Student: A tryptophan on a loop stands out in this aromatic-rich site on an N-acetyltransferase from Bacillota. The target's sequence is MVLVTNTVISADPVSLEKELIEIYQRAYVSMPAYAYTERSEIEHYLKWLRRRAGEGFLLARVESQAVGFIAVDDHWKTWYGENVGAVHELVVDPRYQGRGIGRQLLRKGIQFLQDRGVRRIELWVGERNDKAHKFYRSEGFVDAGKWGKWVRMLKELW

The starting minibinder is EYLEELDEEQLEVIVEQMRDFMEDFDLDAEDDEAAMRLIMKHFGGLNLSPEQIQEAWERYKSQ

This is the structural model for those sequences.
Amino acid sequence: MVLVTNTVISADPVSLEKELIEIYQRAYVSMPAYAYTERSEIEHYLKWLRRRAGEGFLLARVESQAVGFIAVDDHWKTWYGENVGAVHELVVDPRYQGRGIGRQLLRKGIQFLQDRGVRRIELWVGERNDKAHKFYRSEGFVDAGKWGKWVRMLKELW
Amino acid sequence: EYLEELDEEQLEVIVEQMRDFMEDFDLDAEDDEAAMRLIMKHFGGLNLSPEQIQEAWERYKSQ
């Protein structure tokens, strides 16, 4: 039912961009404080995500419909100078939540990072996004600080 | 809450991240206010104060 693949090749990049923007907007409709809301900002952000992630930009599909994506980055440098892998974004269309899609995306993203020799993964989750926080803890991430409206989480690999 | 002080190494990393984030942004076609709004949203959630973001932006622009 769910197919998670790299998005390096797309037959219609303009159509795909529209789908990604809409998924992002729907995913954050109840939490606008943690997301870009203007279309031009979202377009810039998605372009940046795809450039950072490269082959680590994974798309989930159900019956050819894009329903979620993850952007993982295997060459991120924290502002403390540490080289890590990063989960920059993980979103699932709310209409498809509860089907394990986010878990499949995350585990595929983590596998991509492991294959690239990454030993530690960083991500940031909104402090009031309890569902995402619990999700990442269940996948082995631990709290590593709280800054502003965000909680930093880390996962050790191996 | 904000970091109270950036050391030079942290500032250099933030400037590198800012350069990477802004790589596809056309500064000649857009004004500084548009660039700053985008940057403030991107870096503001990373526990940097507006003043710290402005400091990194000025260093970025000087390069």

How should I read the substitutions made in it?

Tutor: Each design is compared with the parent, the best binder so far. Every gain, loss or unchanged result is a computational estimate, as are the structures.

Student: What does p.Glu1Ile do?

Tutor: The modelled interaction stays about the same, so the parent stands. Glu1, in the binder's opening loop, only grazes the target's Trp147 and Gly148, and isoleucine finds no lasting contact. There seems little to lose.

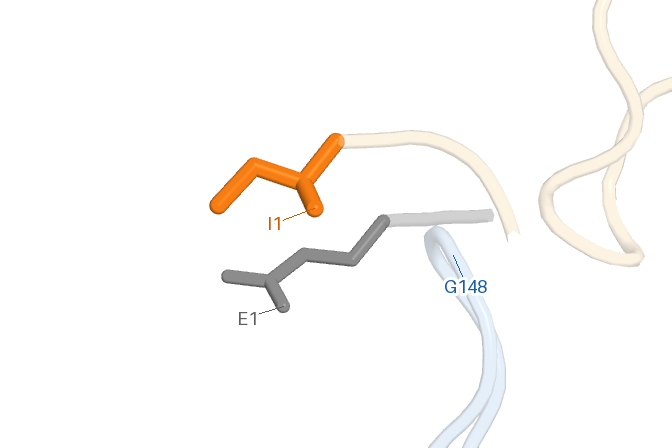
The p.Glu1Ile substitution near Gly148, with the old side chain gray, the new one orange and target residues blue. These views use one predicted model apiece and draw its polar contacts as dashes; a bond that most other predictions lack is treated as absent in the text.

Student: And p.Asp20Tyr?

Tutor: The modelled interaction weakens, and tyrosine is dropped. Asp20, in the first helix, hydrogen-bonds to the target's Trp48 and forms salt bridges with its Arg51 and Arg52. The variant cannot be placed reliably, probably because a bulky neutral ring cannot replace a compact carboxylate beside two positive charges.

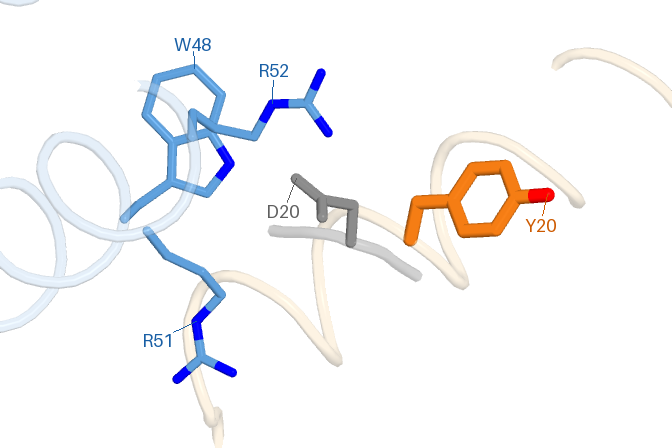
The p.Asp20Tyr substitution with target Trp48, Arg51 and Arg52.

Student: What about p.Gln17Asn?

Tutor: Predicted binding hardly moves, and glutamine stays. From the first helix, Gln17 rests against the target's Trp76 and hydrogen-bonds to its Lys77 backbone. The shorter asparagine only brushes both, apparently at little cost.

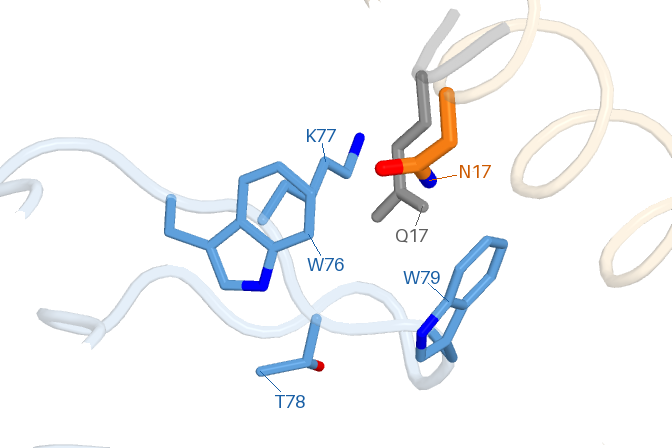
The p.Gln17Asn substitution with target Trp76, Lys77 and Trp79.

Student: How does p.Gly45Val fare?

Tutor: It gives a weaker modelled interaction and is discarded. Gly45, in the second helix, makes a backbone hydrogen bond to the target's Trp150. With valine the binding arrangement is uncertain; branching so near the backbone may crowd this spot or strain the helix.

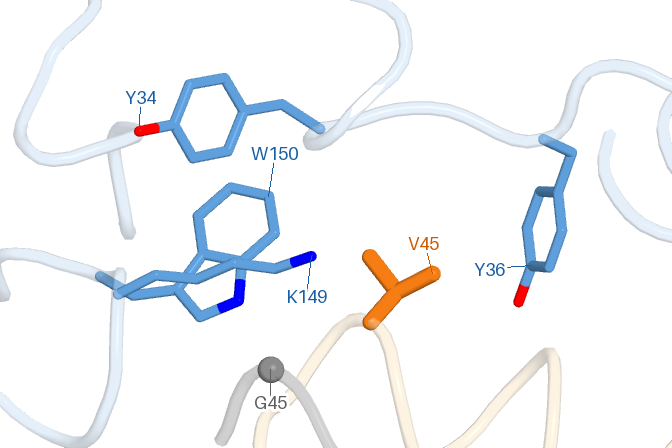
The p.Gly45Val substitution with target Tyr36 and Trp150.

Student: What follows from p.Glu23Leu?

Tutor: The modelled interaction holds level, leaving the parent in place. Glu23, in the loop after the first helix, lies against the target's Arg51 and pairs with its charge. Leucine keeps only the packing, so that salt bridge looks dispensable.

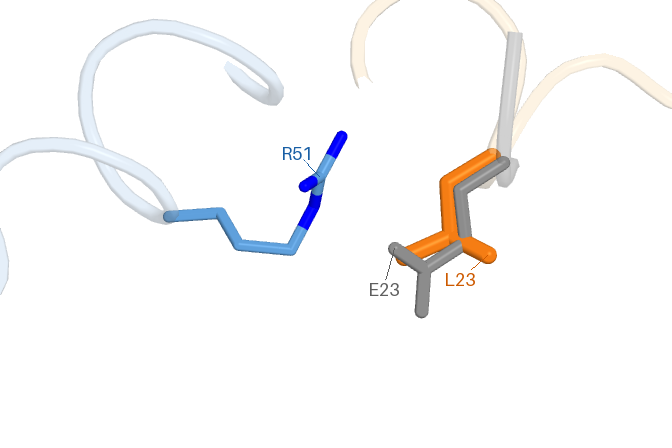
The p.Glu23Leu substitution with target Arg51.

Student: And p.Lys41Pro?

Tutor: The modelled interaction gets stronger, and this design becomes the parent. The binder's Lys41, in the second helix, touches the target's Tyr36 and forms a salt bridge with the target's Glu41. Proline keeps only the Tyr36 contact. Its ring can sit well against an aromatic face, but proline usually disturbs helices, and the contacts don't explain the gain.

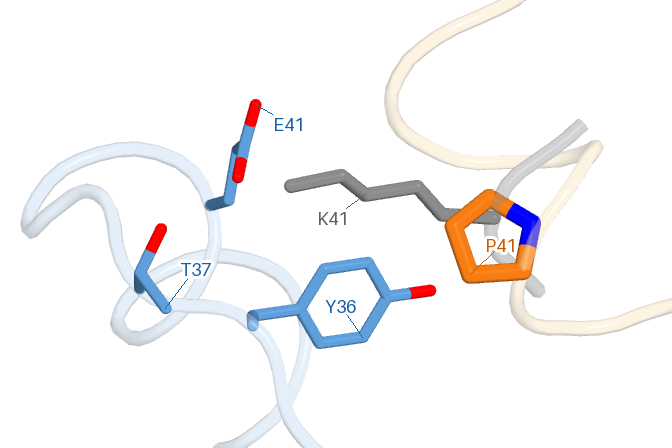
The p.Lys41Pro substitution with target Tyr36 and Glu41.

Student: What happens with p.Asp20Asn/p.Phe25Trp?

Tutor: The modelled interaction becomes much weaker, so neither is kept. Asparagine removes the charge Asp20 offers the target's Arg52, while tryptophan enlarges a loop residue that just reaches the target's His44. No dependable arrangement emerges, and either substitution could be responsible.

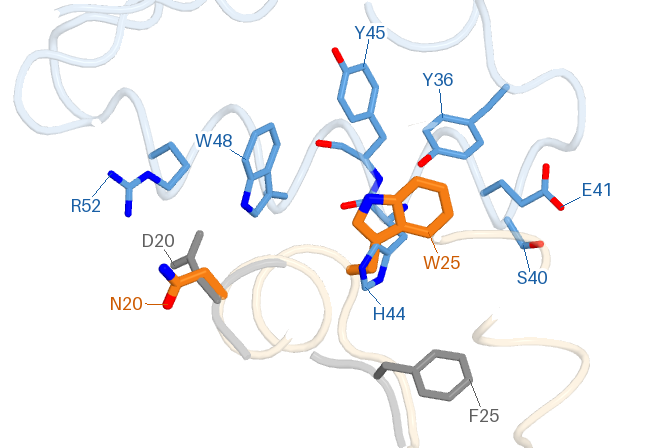
The p.Asp20Asn/p.Phe25Trp variant laid onto the parent's pose, with target His44, Trp48 and Arg52.

Student: How about p.Met22Phe?

Tutor: A much weaker interaction is predicted, and methionine stays. Met22, in the first helix, only skims the target's His44, which hardly explains why the variant has no reliable placement. Perhaps a rigid ring upsets the binder's own packing.

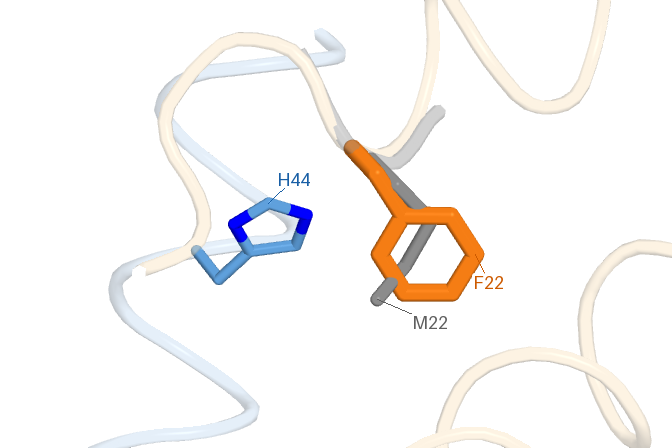
The p.Met22Phe substitution with target His44.

Student: What does p.Gly45Lys do?

Tutor: It strengthens the modelled interaction and joins Pro41 in the new parent. Glycine here only grazes the target's Trp124 and Trp150, whereas lysine lies against both. Its long, unbranched chain plausibly reaches along the rings in a way valine cannot. The binder's Leu6 also gains contact with the target's loop tryptophan, Trp79, while its Leu46 trades packing there for a backbone hydrogen bond.

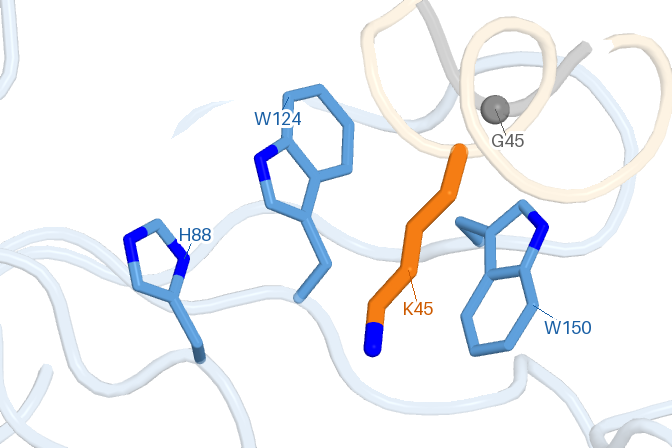
The p.Gly45Lys substitution with target His88, Trp124 and Trp150.

Student: And p.Gln10Lys/p.Arg37Pro?

Tutor: The modelled interaction weakens sharply, and the pair is dropped. Gln10, in the first helix, leans on the target's Trp79, and Arg37, in the second, forms a salt bridge with the target's Glu41. The variant's placement is uncertain. Proline removes that charge and may distort the helix, but its effect can't be separated from lysine's.

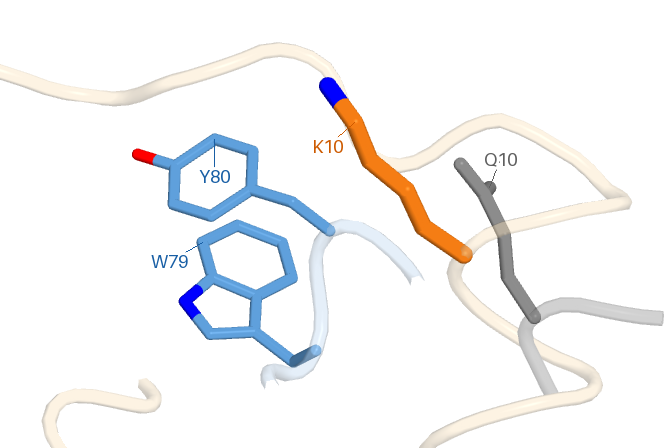
The p.Gln10Lys substitution with target Trp79 and Tyr80.

Student: What comes of p.Ile14Val/p.Asn47Gly?

Tutor: A stronger modelled interaction, so both enter the parent. Valine keeps the first helix's contact with the target's Trp79. In the loop after the second helix, glycine largely gives up asparagine's packing against the target's Trp124 and Trp147. Meanwhile the binder's Glu1 gains backbone hydrogen bonds to target Lys146 and Trp147, and its Tyr2 meets target Gly148. Smaller residues may let the binder's tip settle in, though neither substitution can be credited alone.

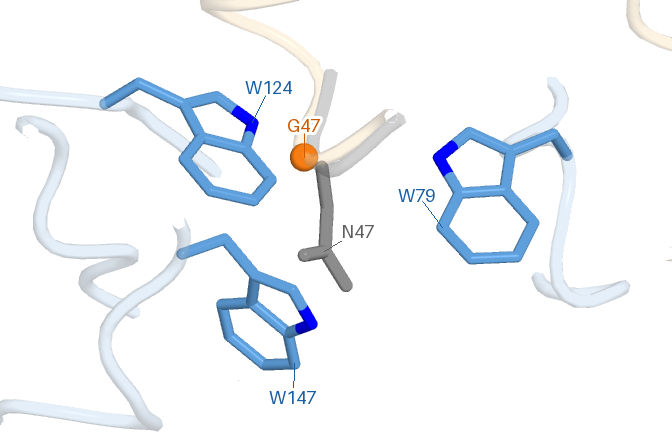
The p.Asn47Gly substitution with target Trp79, Trp124 and Trp147.

Student: What about p.Leu46Gln?

Tutor: Little changes in the modelled interaction, and leucine remains. At the end of the second helix, both residues rest against the target's Trp76 and make a backbone hydrogen bond to its Trp79, a bond that needs no particular side chain.

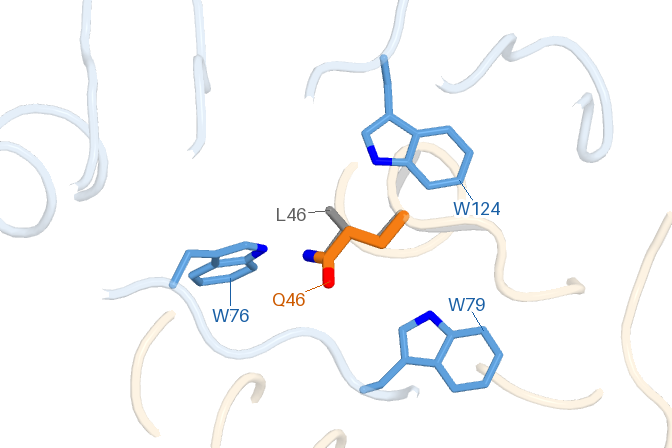
The p.Leu46Gln substitution with target Trp76, Trp79 and Trp124.

Student: And p.Val13Ile?

Tutor: Predicted strength is about equal, so valine stays. Isoleucine preserves this first-helix contact with the target's Trp79 and also reaches its Lys77, without evident benefit.

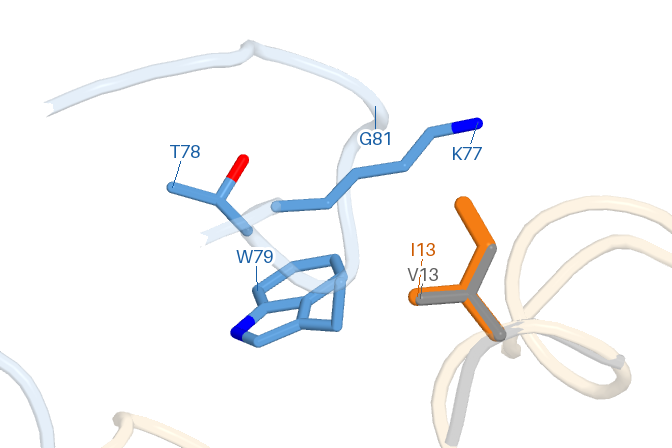
The p.Val13Ile substitution with target Lys77 and Trp79.

Student: How does p.Asp20His/p.Gly44Asp fare?

Tutor: The modelled interaction is far weaker, and the parent stands. Histidine loses Asp20's bonds to the target's Trp48, Arg51 and Arg52, and the binder's Phe21 loses hold of target His44. In the second helix, Asp44 gains a salt bridge to target Lys149 and a hydrogen bond to target Trp150, which glycine only brushed. The losses around position 20 probably dominate, though the effects aren't separated.

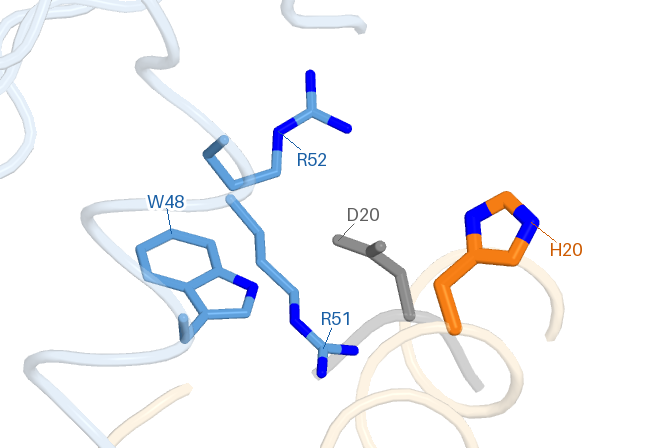
The p.Asp20His substitution with target Trp48, Arg51 and Arg52.

Student: What does p.Phe21Lys do?

Tutor: It greatly weakens the modelled interaction and is discarded. Phe21, in the first helix, nestles against the target's His44 and Trp48, with a backbone hydrogen bond to His44. The lysine variant has no trustworthy placement, suggesting that a charged, flexible chain poorly replaces a flat ring here.

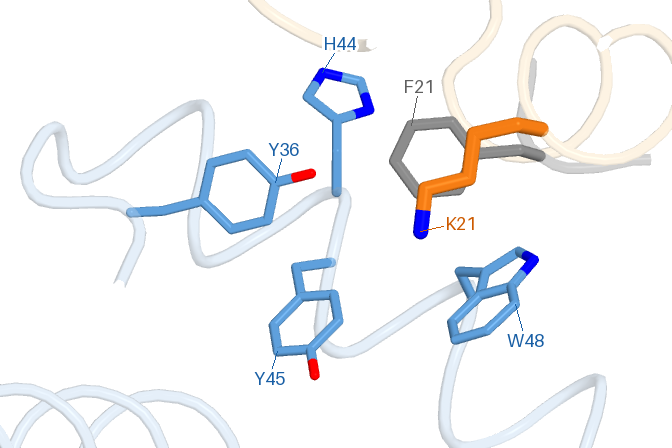
The p.Phe21Lys substitution with target His44, Tyr45 and Trp48.

Student: And p.Glu1Gln?

Tutor: The modelled interaction is essentially unchanged, so glutamate stays. Both residues make the same backbone hydrogen bonds to the target's Lys146 and Trp147, so the charge seems unimportant.

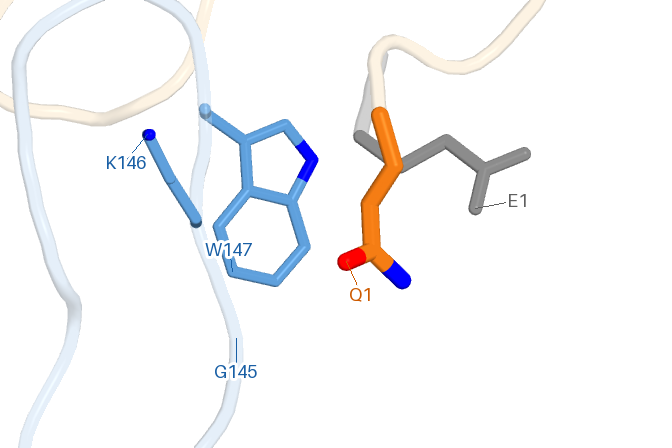
The p.Glu1Gln substitution with target Lys146 and Trp147.

Student: What happens with p.Gly47Leu/p.Leu48Asn?

Tutor: The modelled interaction gets much weaker, and neither loop substitution is kept. Leucine finds no stable contact where glycine skimmed the target's tryptophans. Asparagine gives up Leu48's packing against target Trp79 and only grazes target Gly148. The binder's Gln10 also leaves Trp79, and its Glu1 loses target Lys146. Added bulk, lost hydrophobic surface or both may unsettle this region.

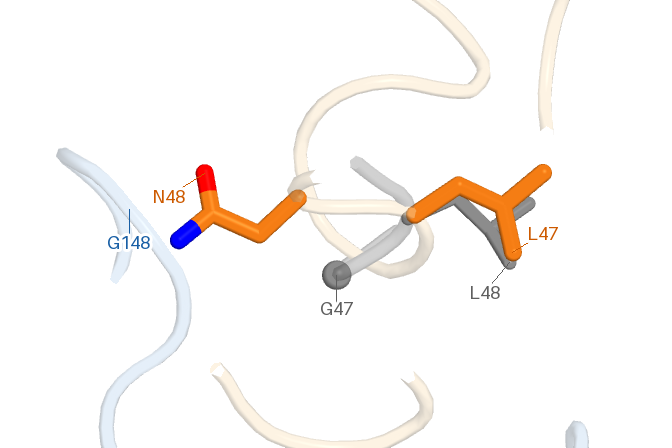
The p.Gly47Leu/p.Leu48Asn variant near target Gly148, with the old binder laid onto the new pose.

Student: How about p.His42Gln/p.Leu46Gln?

Tutor: The modelled interaction stays comparable, and the parent is retained. In the second helix, Gln42 lies against the target's Trp48 as histidine does, and Gln46 again preserves leucine's contacts. The binder's Lys45 adds a backbone hydrogen bond to target Trp124, with no clear gain.

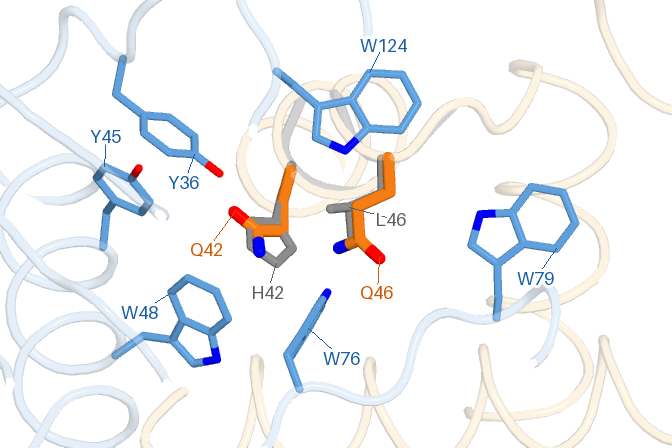
The p.His42Gln/p.Leu46Gln pair with target Trp48, Trp76 and Trp79.

Student: And p.Val13Ile/p.Pro41Phe?

Tutor: There is no real shift in the modelled interaction, so neither is adopted. Ile13 again reaches the target's Lys77. Phenylalanine keeps proline's contact with target Tyr36 and spreads to target Tyr34, Ala35 and Trp150. Touching more surface need not improve predicted binding.

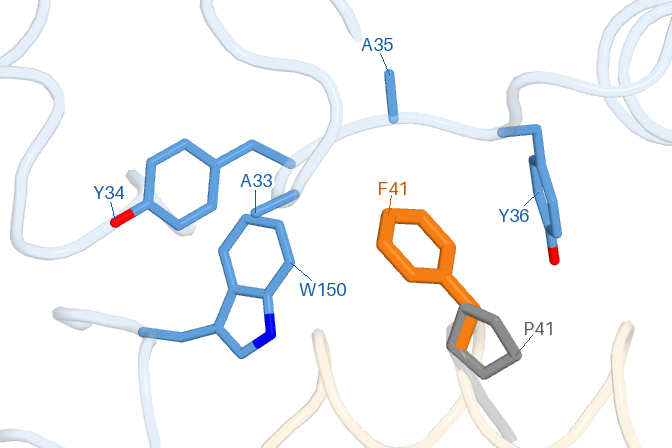
The p.Pro41Phe substitution with target Tyr34, Ala35, Tyr36 and Trp150.

Student: Which design is best overall?

Tutor: The one carrying p.Ile14Val/p.Lys41Pro/p.Gly45Lys/p.Asn47Gly. Its modelled interaction is far stronger than the starting binder's, and its interface is predicted with confidence. Its sequence is EYLEELDEEQLEVVVEQMRDFMEDFDLDAEDDEAAMRLIMPHFGKLGLSPEQIQEAWERYKSQ

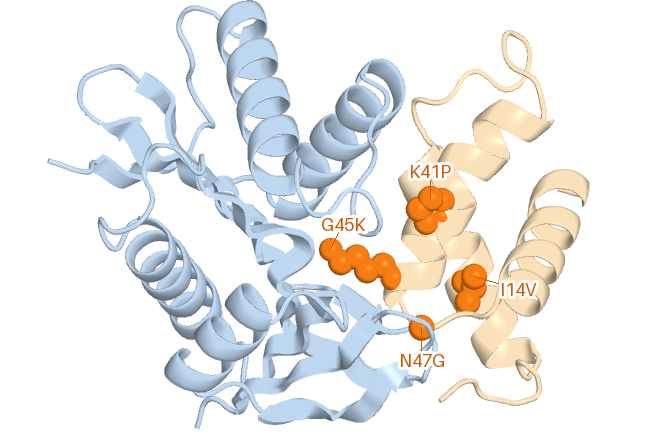
The final complex, with the target pale blue, the binder pale orange and side chains differing from the start as orange spheres.

Student: So what does this target want from a binder?

Tutor: The predictions favor Asp20 facing the target's Trp48, Arg51 and Arg52, with aromatic Phe21 against its His44 and Trp48. They favor a largely hydrophobic cradle for target Trp79, supplied by the binder's Leu3, Leu6, Gln10, Val13, Val14 and Leu48. Position 45 suits a long lysine, which lies along target Trp124 and Trp150 and, in the final model, pairs with target Glu89. Proline or phenylalanine suits position 41, beside target Tyr36, and Gly47 is favored together with Val14. Binder positions 1, 13, 17, 23, 42 and 46 tolerate the alternatives tried.

The predictions argue against replacing Asp20, putting lysine at 21, phenylalanine at 22 or valine at 45, and against the pairs p.Gln10Lys/p.Arg37Pro and p.Gly47Leu/p.Leu48Asn.